The binder covered a mixed surface on a 2'-5' RNA ligase family protein from Sciscionella: arginines at one end, exposed strands bearing phenylalanines in the middle, and a loop with two adjacent tryptophans at the other end.

Target sequence: MRLFSAVFPDETAARHLEHAVRGLPERVTQRPRWHITLCFHGEEEPGPMAERLRARLTGMPAPRLRLAGSGRFGAVYFAAVDEAEPGVLRELALACGAGWWFHPHLTLSRAVPGDPLAGYSGPWFTAPEAALVASEGGRYTVLRRFPLCAK

Starting design, a 71-residue minibinder: GEEEEEKSEASLEEEIYKKIKKISEILLEAKKAKGLSFDELKELFKKSFSDFYKAASEKVINEIIRNVMKQ

The two are predicted to dock like this:
């Protein structure tokens, strides 16, 4: 299975972003697919991967985040991510297997002209869990959830 | 292009992660070998990865270089 680990915006943050993007062109990623990737695992067996993540993530703090600003990786337009506690999200990604080049983002669309979300500022939220997600034919399935420690 | 629309979002994310990894490793190697500053790394990024540099926001470019500088 093609696997990745992620955190998700909460209901309030997702609704706030959904309102902000409603005027954007077609092919904006729909709200149910919104996520912040921690690590792309590639083709892996889900059972062993889930057990590895459980072992590595147990006891780690839940990050406090907001979606704020925008950016691009090539054709990919994204909402940028601010951390309330610098490094908490990065350490979570590293524990999942990310490299030091980790750059958090929430993908919105491809080929969006300009910067329509310049200056966007969403509400702060806590990501209370990480998830192991399977990607198959553009469909995302949460296979396992890993609770994080709220402060 | 139009062929990129047929790729899943997760496949495109994987390609972007691989490209950022490659860029970051090359910049780090150059920083270590030549003692390059932030601005010199930015020029190297612009010259060596011009297509990515032109398509990425300045905020993203600077964040990638900052991660290299912290190593």
């Amino acid at each position: 299975m093609r696997l990745f680990s992620a955190v998700f915006p909460d209901e309030t943050a997702a609704r706030h972003l959904e309102h902000a993007v409603r005027g954007l062109p077609e092919r904006v990623t729909q709200r149910p697919r919104w996520h912040i990737t921690l690590c792309f695992h590639g083709e892996e067996e889900p059972g062993p991967m889930a057990e590895r993540l459980r072992a590595r993530l147990t006891g780690m703090p839940a990050p406090r985040l907001r979606l704020a600003g925008s950016g691009r990786f090539g054709a990919v337009y994204f909402a940028a991510v601010d951390e309330a506690e610098p490094g908490v999200l990065r350490e979570l990604a590293l524990a999942c297997g990310a490299g030091w080049w980790f750059h958090p983002h929430l993908t919105l669309s491809r080929a969006v002209p300009g910067d329509p979300l310049a200056g966007y500022s969403g509400p702060w939220f806590t990501a209370p869990e990480a998830a192991l997600v399977a990607s198959e034919g553009g469909r995302y399935t949460v296979l396992r959830r890993f609770p994080l420690c709220a402060k | 292009g139009e062929e990129e629309e047929e790729k899943s979002e997760a496949s495109l994310e994987e390609e972007i992660y691989k490209k950022i990894k490659k860029i970051s490793e090359i910049l780090l190697e150059a920083k270590k070998a030549k003692g390059l500053s932030f601005d010199e790394l930015k020029e190297l990024f612009k010259k060596s990865f011009s297509d990515f540099y032109k398509a990425a926001s300045e905020k993203v470019i600077n964040e990638i270089i900052r991660n290299v500088m912290k190593q």

The binder's first helix ran from target Arg33 and Arg110, past Phe73, to Trp100 and Trp101. Its fourth helix lay against target Phe73, Phe78, His103 and Trp100. All structures and binding effects described here were computed, and none was measured. Each round made one or two swaps in the working design, the best one up to that point.

## Round 1: E9D

Binder Glu9, in the first helix, formed a salt bridge with target Arg33. Shortening it to aspartate left predicted affinity about the same, and the swap was not kept. Asp9 paired with target Arg110 instead, so one salt bridge may simply have replaced another.

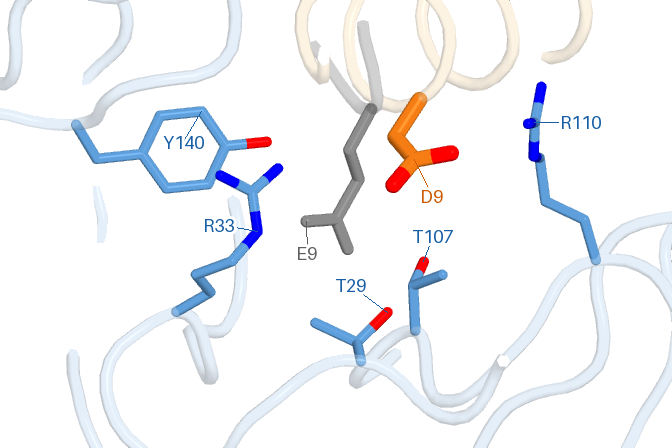
E9D near target Arg33 and Arg110, with the old side chain gray, the new one orange and target residues blue. The close-ups each come from a single predicted structure, whose polar contacts are dashed; a bond that most other predictions lack is treated as absent in the text.

## Round 2: S57W+N67Y

Binder Ser57, in a loop, only grazed target Ser70 to Arg72, while Asn67 in the fourth helix rested on target Trp100. The calculation strongly disfavored making both aromatic, and the pair was dropped. Trp57 lay on target Gly71 and Arg72, and Tyr67 left Trp100 for target Arg90. The large rings may have fitted poorly, but neither was tested alone.

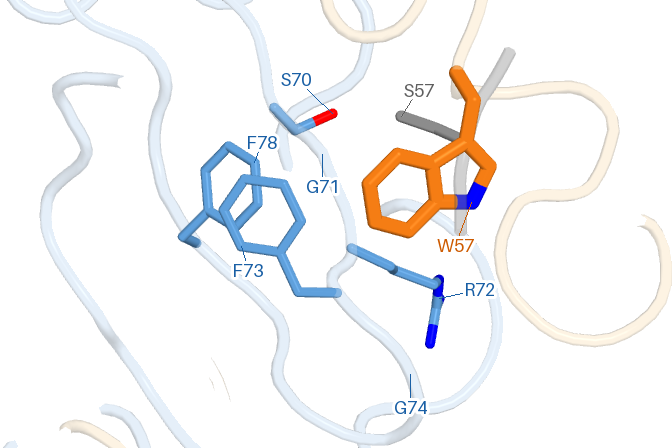
S57W beside target Ser70, Gly71 and Arg72.

## Round 3: V60D

Val60, in the binder's fourth helix, sat against target Phe73 and Phe78. An aspartate there made little difference to predicted binding, so valine stayed. Asp60 still touched both rings and added a hydrogen bond to target His103, which perhaps offset the cost of placing a charge beside nonpolar groups.

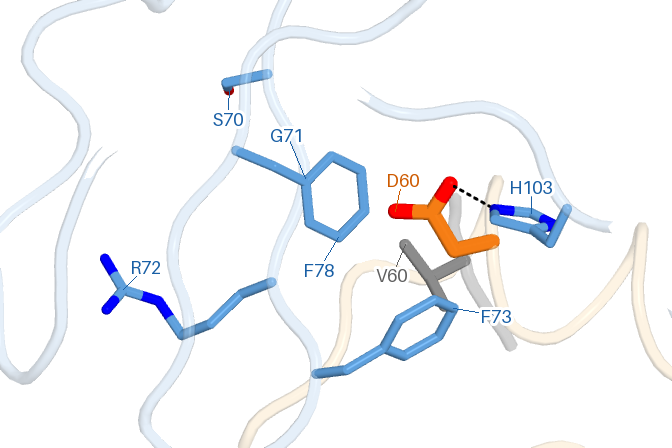
V60D among target Phe73, Phe78 and His103.

## Round 4: V60M+N67V

These swaps replaced binder Val60, on the two target phenylalanines, and Asn67, on target Trp100. By the model, the result was about as likely to bind, and it was set aside. Met60 also reached target His103, and Val67 stayed on Trp100. Hydrogen bonds to target His103 and His105 were lost elsewhere, possibly cancelling the extra packing.

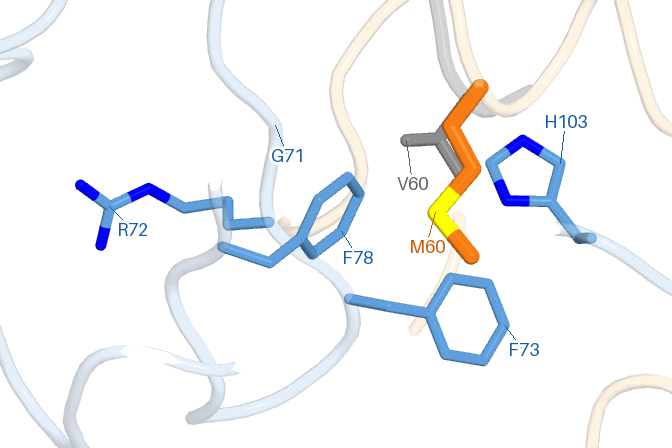
V60M with target Phe73, Phe78 and His103.

## Round 5: E9Y+K21E

In the binder's first helix, Glu9 paired with target Arg33 and Lys21 lay against target Trp101. Predicted affinity fell when both were replaced, and the working design stood. Tyr9 gave up the salt bridge but touched target Thr107 and Arg110 and hydrogen-bonded to Ser109. Glu21 came away from Trp101, a plausible cause of the decline, although this round could not separate the swaps.

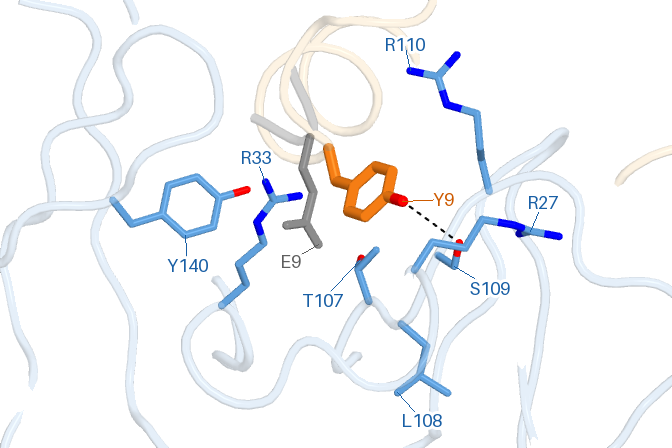
E9Y near target Arg33, Thr107, Ser109 and Arg110.

## Round 6: E9D+K21E

The same binder residues, the partners of target Arg33 and Trp101, became aspartate and glutamate. This combination was predicted to impair binding and was discarded. Asp9 bridged both target Arg33 and Arg110, whereas Glu21 hardly reached the tryptophan loop. Because E9D alone had been neutral, K21E was the likely cause. Lysine can lay its long chain and positive charge over an indole ring, which glutamate imitates poorly.

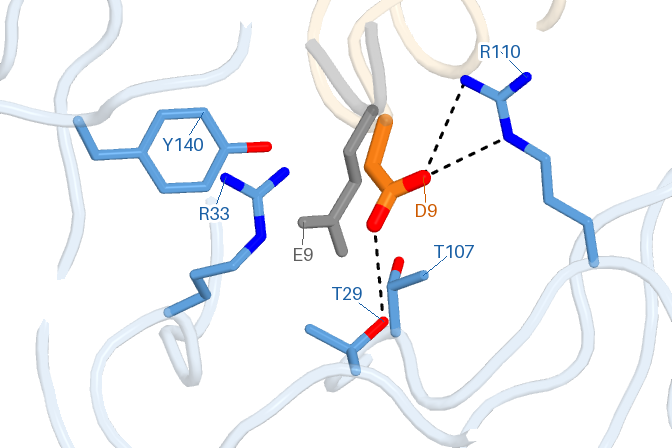
E9D with target Thr29, Arg33, Thr107 and Arg110.

## Round 7: E9V+A10G

Next to binder Glu9 and its salt bridge, Ala10 lightly brushed target Arg2, Phe40, Ser135 and Tyr140. The calculation was indifferent to valine and glycine at these positions, and neither was kept. Val9 rested on target Thr29, and Gly10 scarcely met Tyr140. The salt bridge from position 9 thus appeared dispensable.

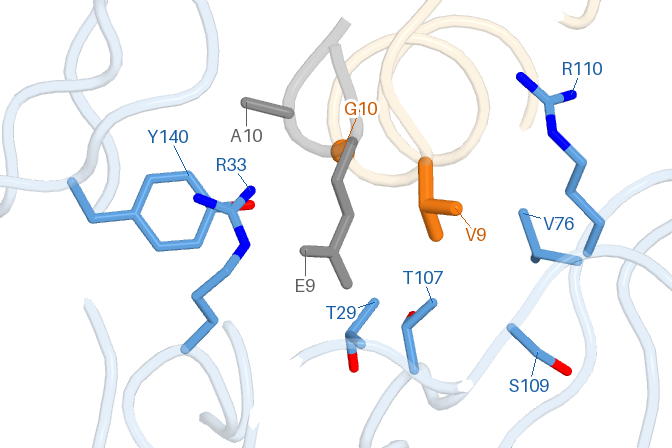
E9V+A10G near target Thr29, Arg33 and Tyr140.

## Round 8: K21L

Binder Lys21, the neighbor of target Trp101, was now changed alone. Leucine made the design less likely to bind, by the model, so lysine remained. Leu21 made only marginal contact with the ring. Hydrophobicity alone seemed insufficient: leucine and glutamate both lack lysine's reach and positive charge, and either property could have mattered.

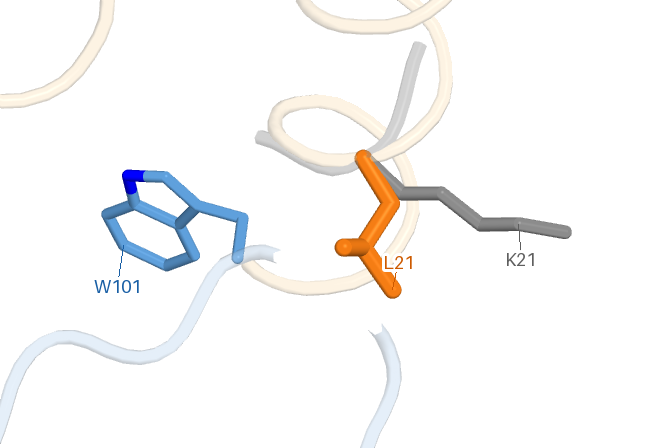
K21L beside target Trp101.

## Round 9: E9N+A10V

Binder Glu9, paired with target Arg33, became asparagine, and the loosely engaged Ala10 grew to valine. Predicted affinity held roughly level, and the working design was unchanged. Asn9 hydrogen-bonded to target Thr29, while Val10 met target Phe4, Phe40 and Tyr140. Those gains may have been balanced by the loss of hydrogen bonds to target His105 and Thr37.

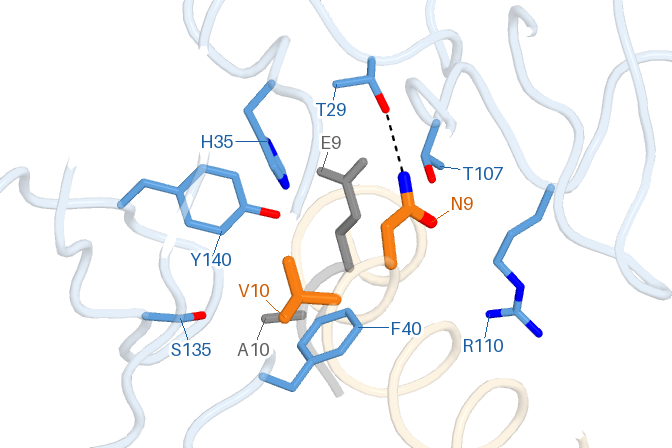
E9N+A10V with target Thr29, Phe40, Thr107 and Tyr140.

## Round 10: N67L

Binder Asn67 touched only Trp100 on the target. The calculation favored leucine, and N67L entered the working design. Leu67 contacted target Trp100, Trp101 and His103 together. Shape probably mattered as well as hydrophobicity, since the shorter valine had reached only Trp100 and the larger tyrosine had settled on Arg90, each alongside another swap. Elsewhere, binder Ser57 gained a hydrogen bond to the backbone of target Arg72, and binder Tyr17 lost its contacts with target Thr37 and His105.

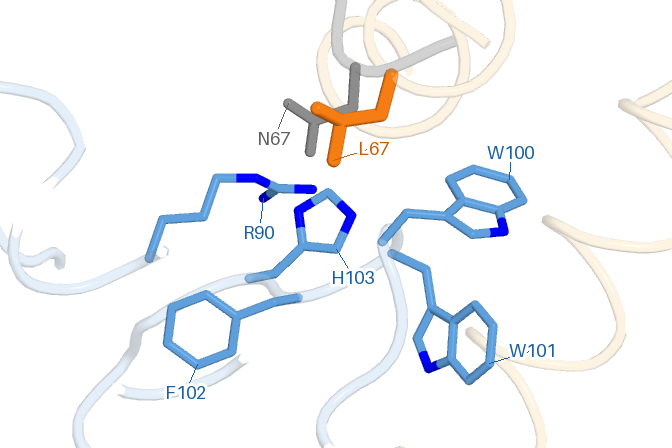
N67L by target Trp100, Trp101 and His103.

## Round 11: E2K+A56T

Binder Glu2 formed a salt bridge with target Arg27, and Ala56, in the loop before the fourth helix, skimmed target Arg72 and Gly74. Predicted affinity rose with the two swaps, and both were carried forward. Thr56 hydrogen-bonded to the backbone of Gly74, and binder Phe52 also came against that glycine, while Lys2 found no lasting partner. Anchoring of the loop was the more apparent explanation, but neither swap was isolated.

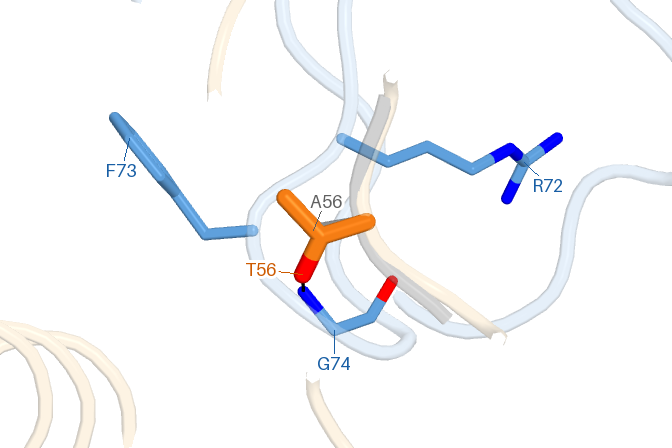
A56T next to target Arg72, Phe73 and Gly74.

## Round 12: Y17L+T56K

In the working design, Tyr17 lay against target Phe40 and Trp101, and Thr56 held the backbone of target Gly74. Replacing both was predicted to impair binding severely, and the pair was rejected. Leu17 retained only Phe40, and Lys56 had no stable contact. The neighboring binder residues Ala55 and Ser57 also lost contacts with target Gly74 and Arg72. This suggested a loosened loop, though losing the ring at position 17 could have contributed.

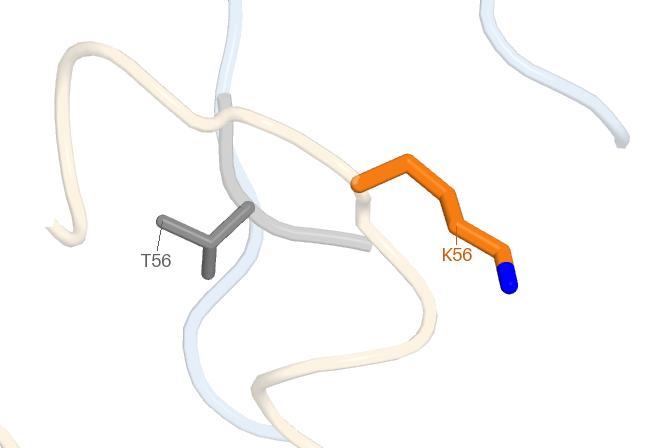
T56K, with the old binder laid onto the new pose and no target residue close enough to draw.

## Round 13: E9Q

Binder Glu9 still paired with target Arg33, and glutamine removed its charge while preserving its size. The model showed no clear change in binding, so glutamate stayed. Gln9 only brushed target Arg27, Arg33 and Tyr140, which gave more direct evidence that this salt bridge contributed little.

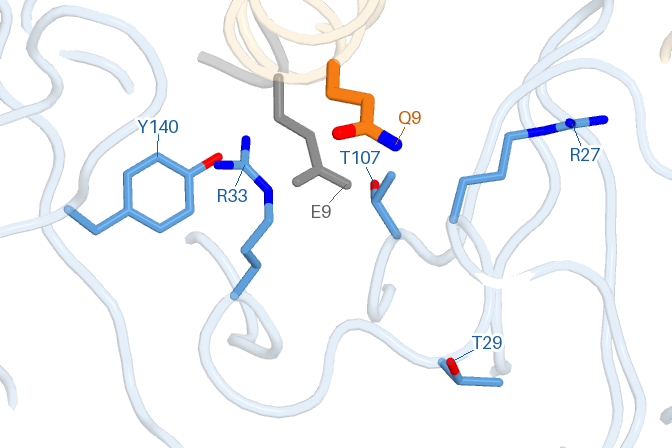
E9Q near target Arg27, Arg33 and Tyr140.

## Round 14: Y17F

This swap took the hydroxyl from binder Tyr17, which touched target Phe40 and Trp101. It was neither favored nor disfavored by the calculation and was not adopted. Phe17 kept Phe40 but lost Trp101, so both the hydroxyl and that contact seemed expendable. Leu17 had lost the same contact, making it an unlikely sole explanation for round 12.

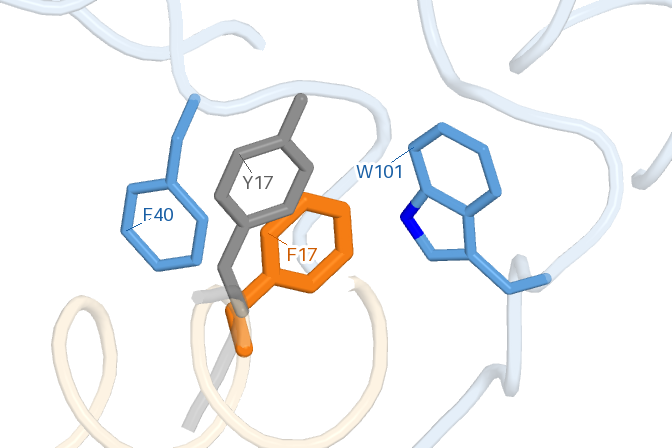
Y17F with target Phe40 and Trp101.

## Round 15: E9K+E63D

Binder Glu9, opposite target Arg33, had its charge reversed, and Glu63, resting on target His103, was shortened. Predicted affinity hardly moved, and the working design stood. Lys9 sat near the like charge of Arg33 but hydrogen-bonded to the backbone of target Leu108, perhaps in compensation. Asp63 largely withdrew from His103, so neither glutamate looked essential.

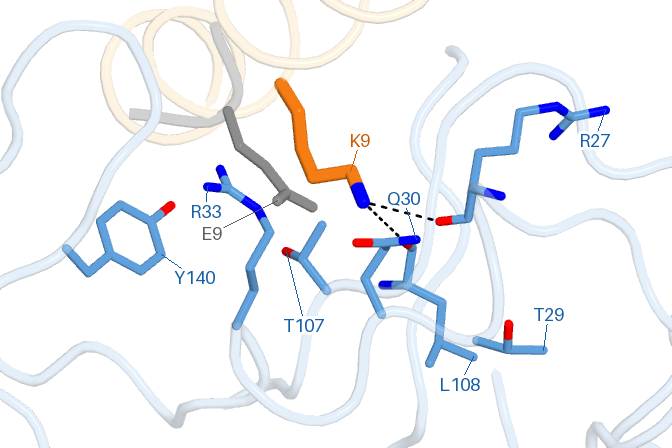
E9K near target Arg33 and Leu108.

## Round 16: Y17H+V60Q

Binder Tyr17 contacted target Phe40 and Trp101, and Val60 contacted target Phe73 and Phe78. Histidine and glutamine together were predicted to improve binding, and both were kept. His17 lay against target Thr37 and Phe40, while Gln60 retained valine's two partners. Binder Thr56 and Ile64 gained contact with Phe73, and binder Ala10 with target Tyr140. Closer seating around Phe73 may have helped, but the gain could not be assigned to either swap.

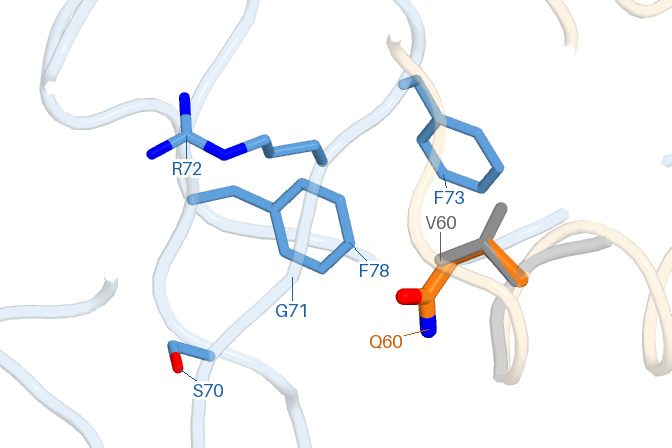
V60Q beside target Phe73 and Phe78.

## What the predictions favored

The best design came from round 16 and carried E2K+Y17H+A56T+V60Q+N67L. By the model, it was far more likely to bind than the start, and its interface was predicted with confidence.

Final sequence: GKEEEEKSEASLEEEIHKKIKKISEILLEAKKAKGLSFDELKELFKKSFSDFYKATSEKQINEIIRLVMKQ

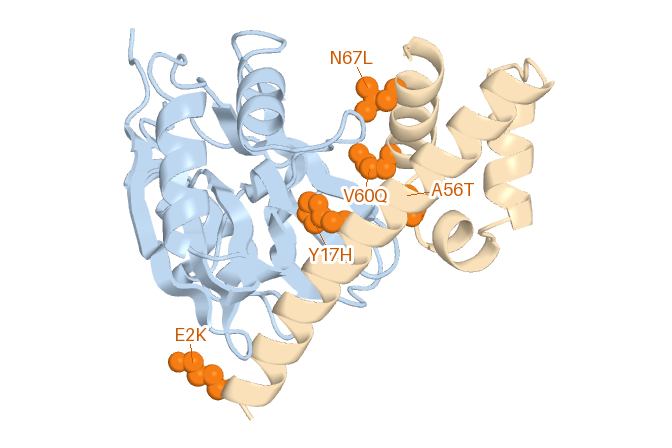
The whole final complex, with the target pale blue, the binder pale orange and side chains that differ from the start as orange spheres.

The clearest predicted preferences lay at the target's tryptophan loop. The calculation favored leucine at binder position 67, spanning target Trp100, Trp101 and His103, and lysine at position 21, against Trp101. In the middle of the site, binder Ile16, Ile20, Phe52 and Ile64 formed a nonpolar cluster around target Phe73, although these positions were never varied.

Paired swaps supported a small hydrogen-bonding side chain at binder position 56, facing the backbone of target Gly74, and histidine at 17 together with glutamine at 60. Every residue tried at position 60 kept contact with both target phenylalanines. Binder position 9 tolerated acidic, neutral and basic side chains without a predicted gain. The polar links from binder Glu13 to target Thr107 and from binder Glu14 to target Arg2 were present at the start and the end, but went untested.

The predictions argued against replacing binder Lys21 with glutamate or leucine, and most strongly against two combinations: bulky aromatics at positions 57 and 67, and leucine at 17 with lysine at 56.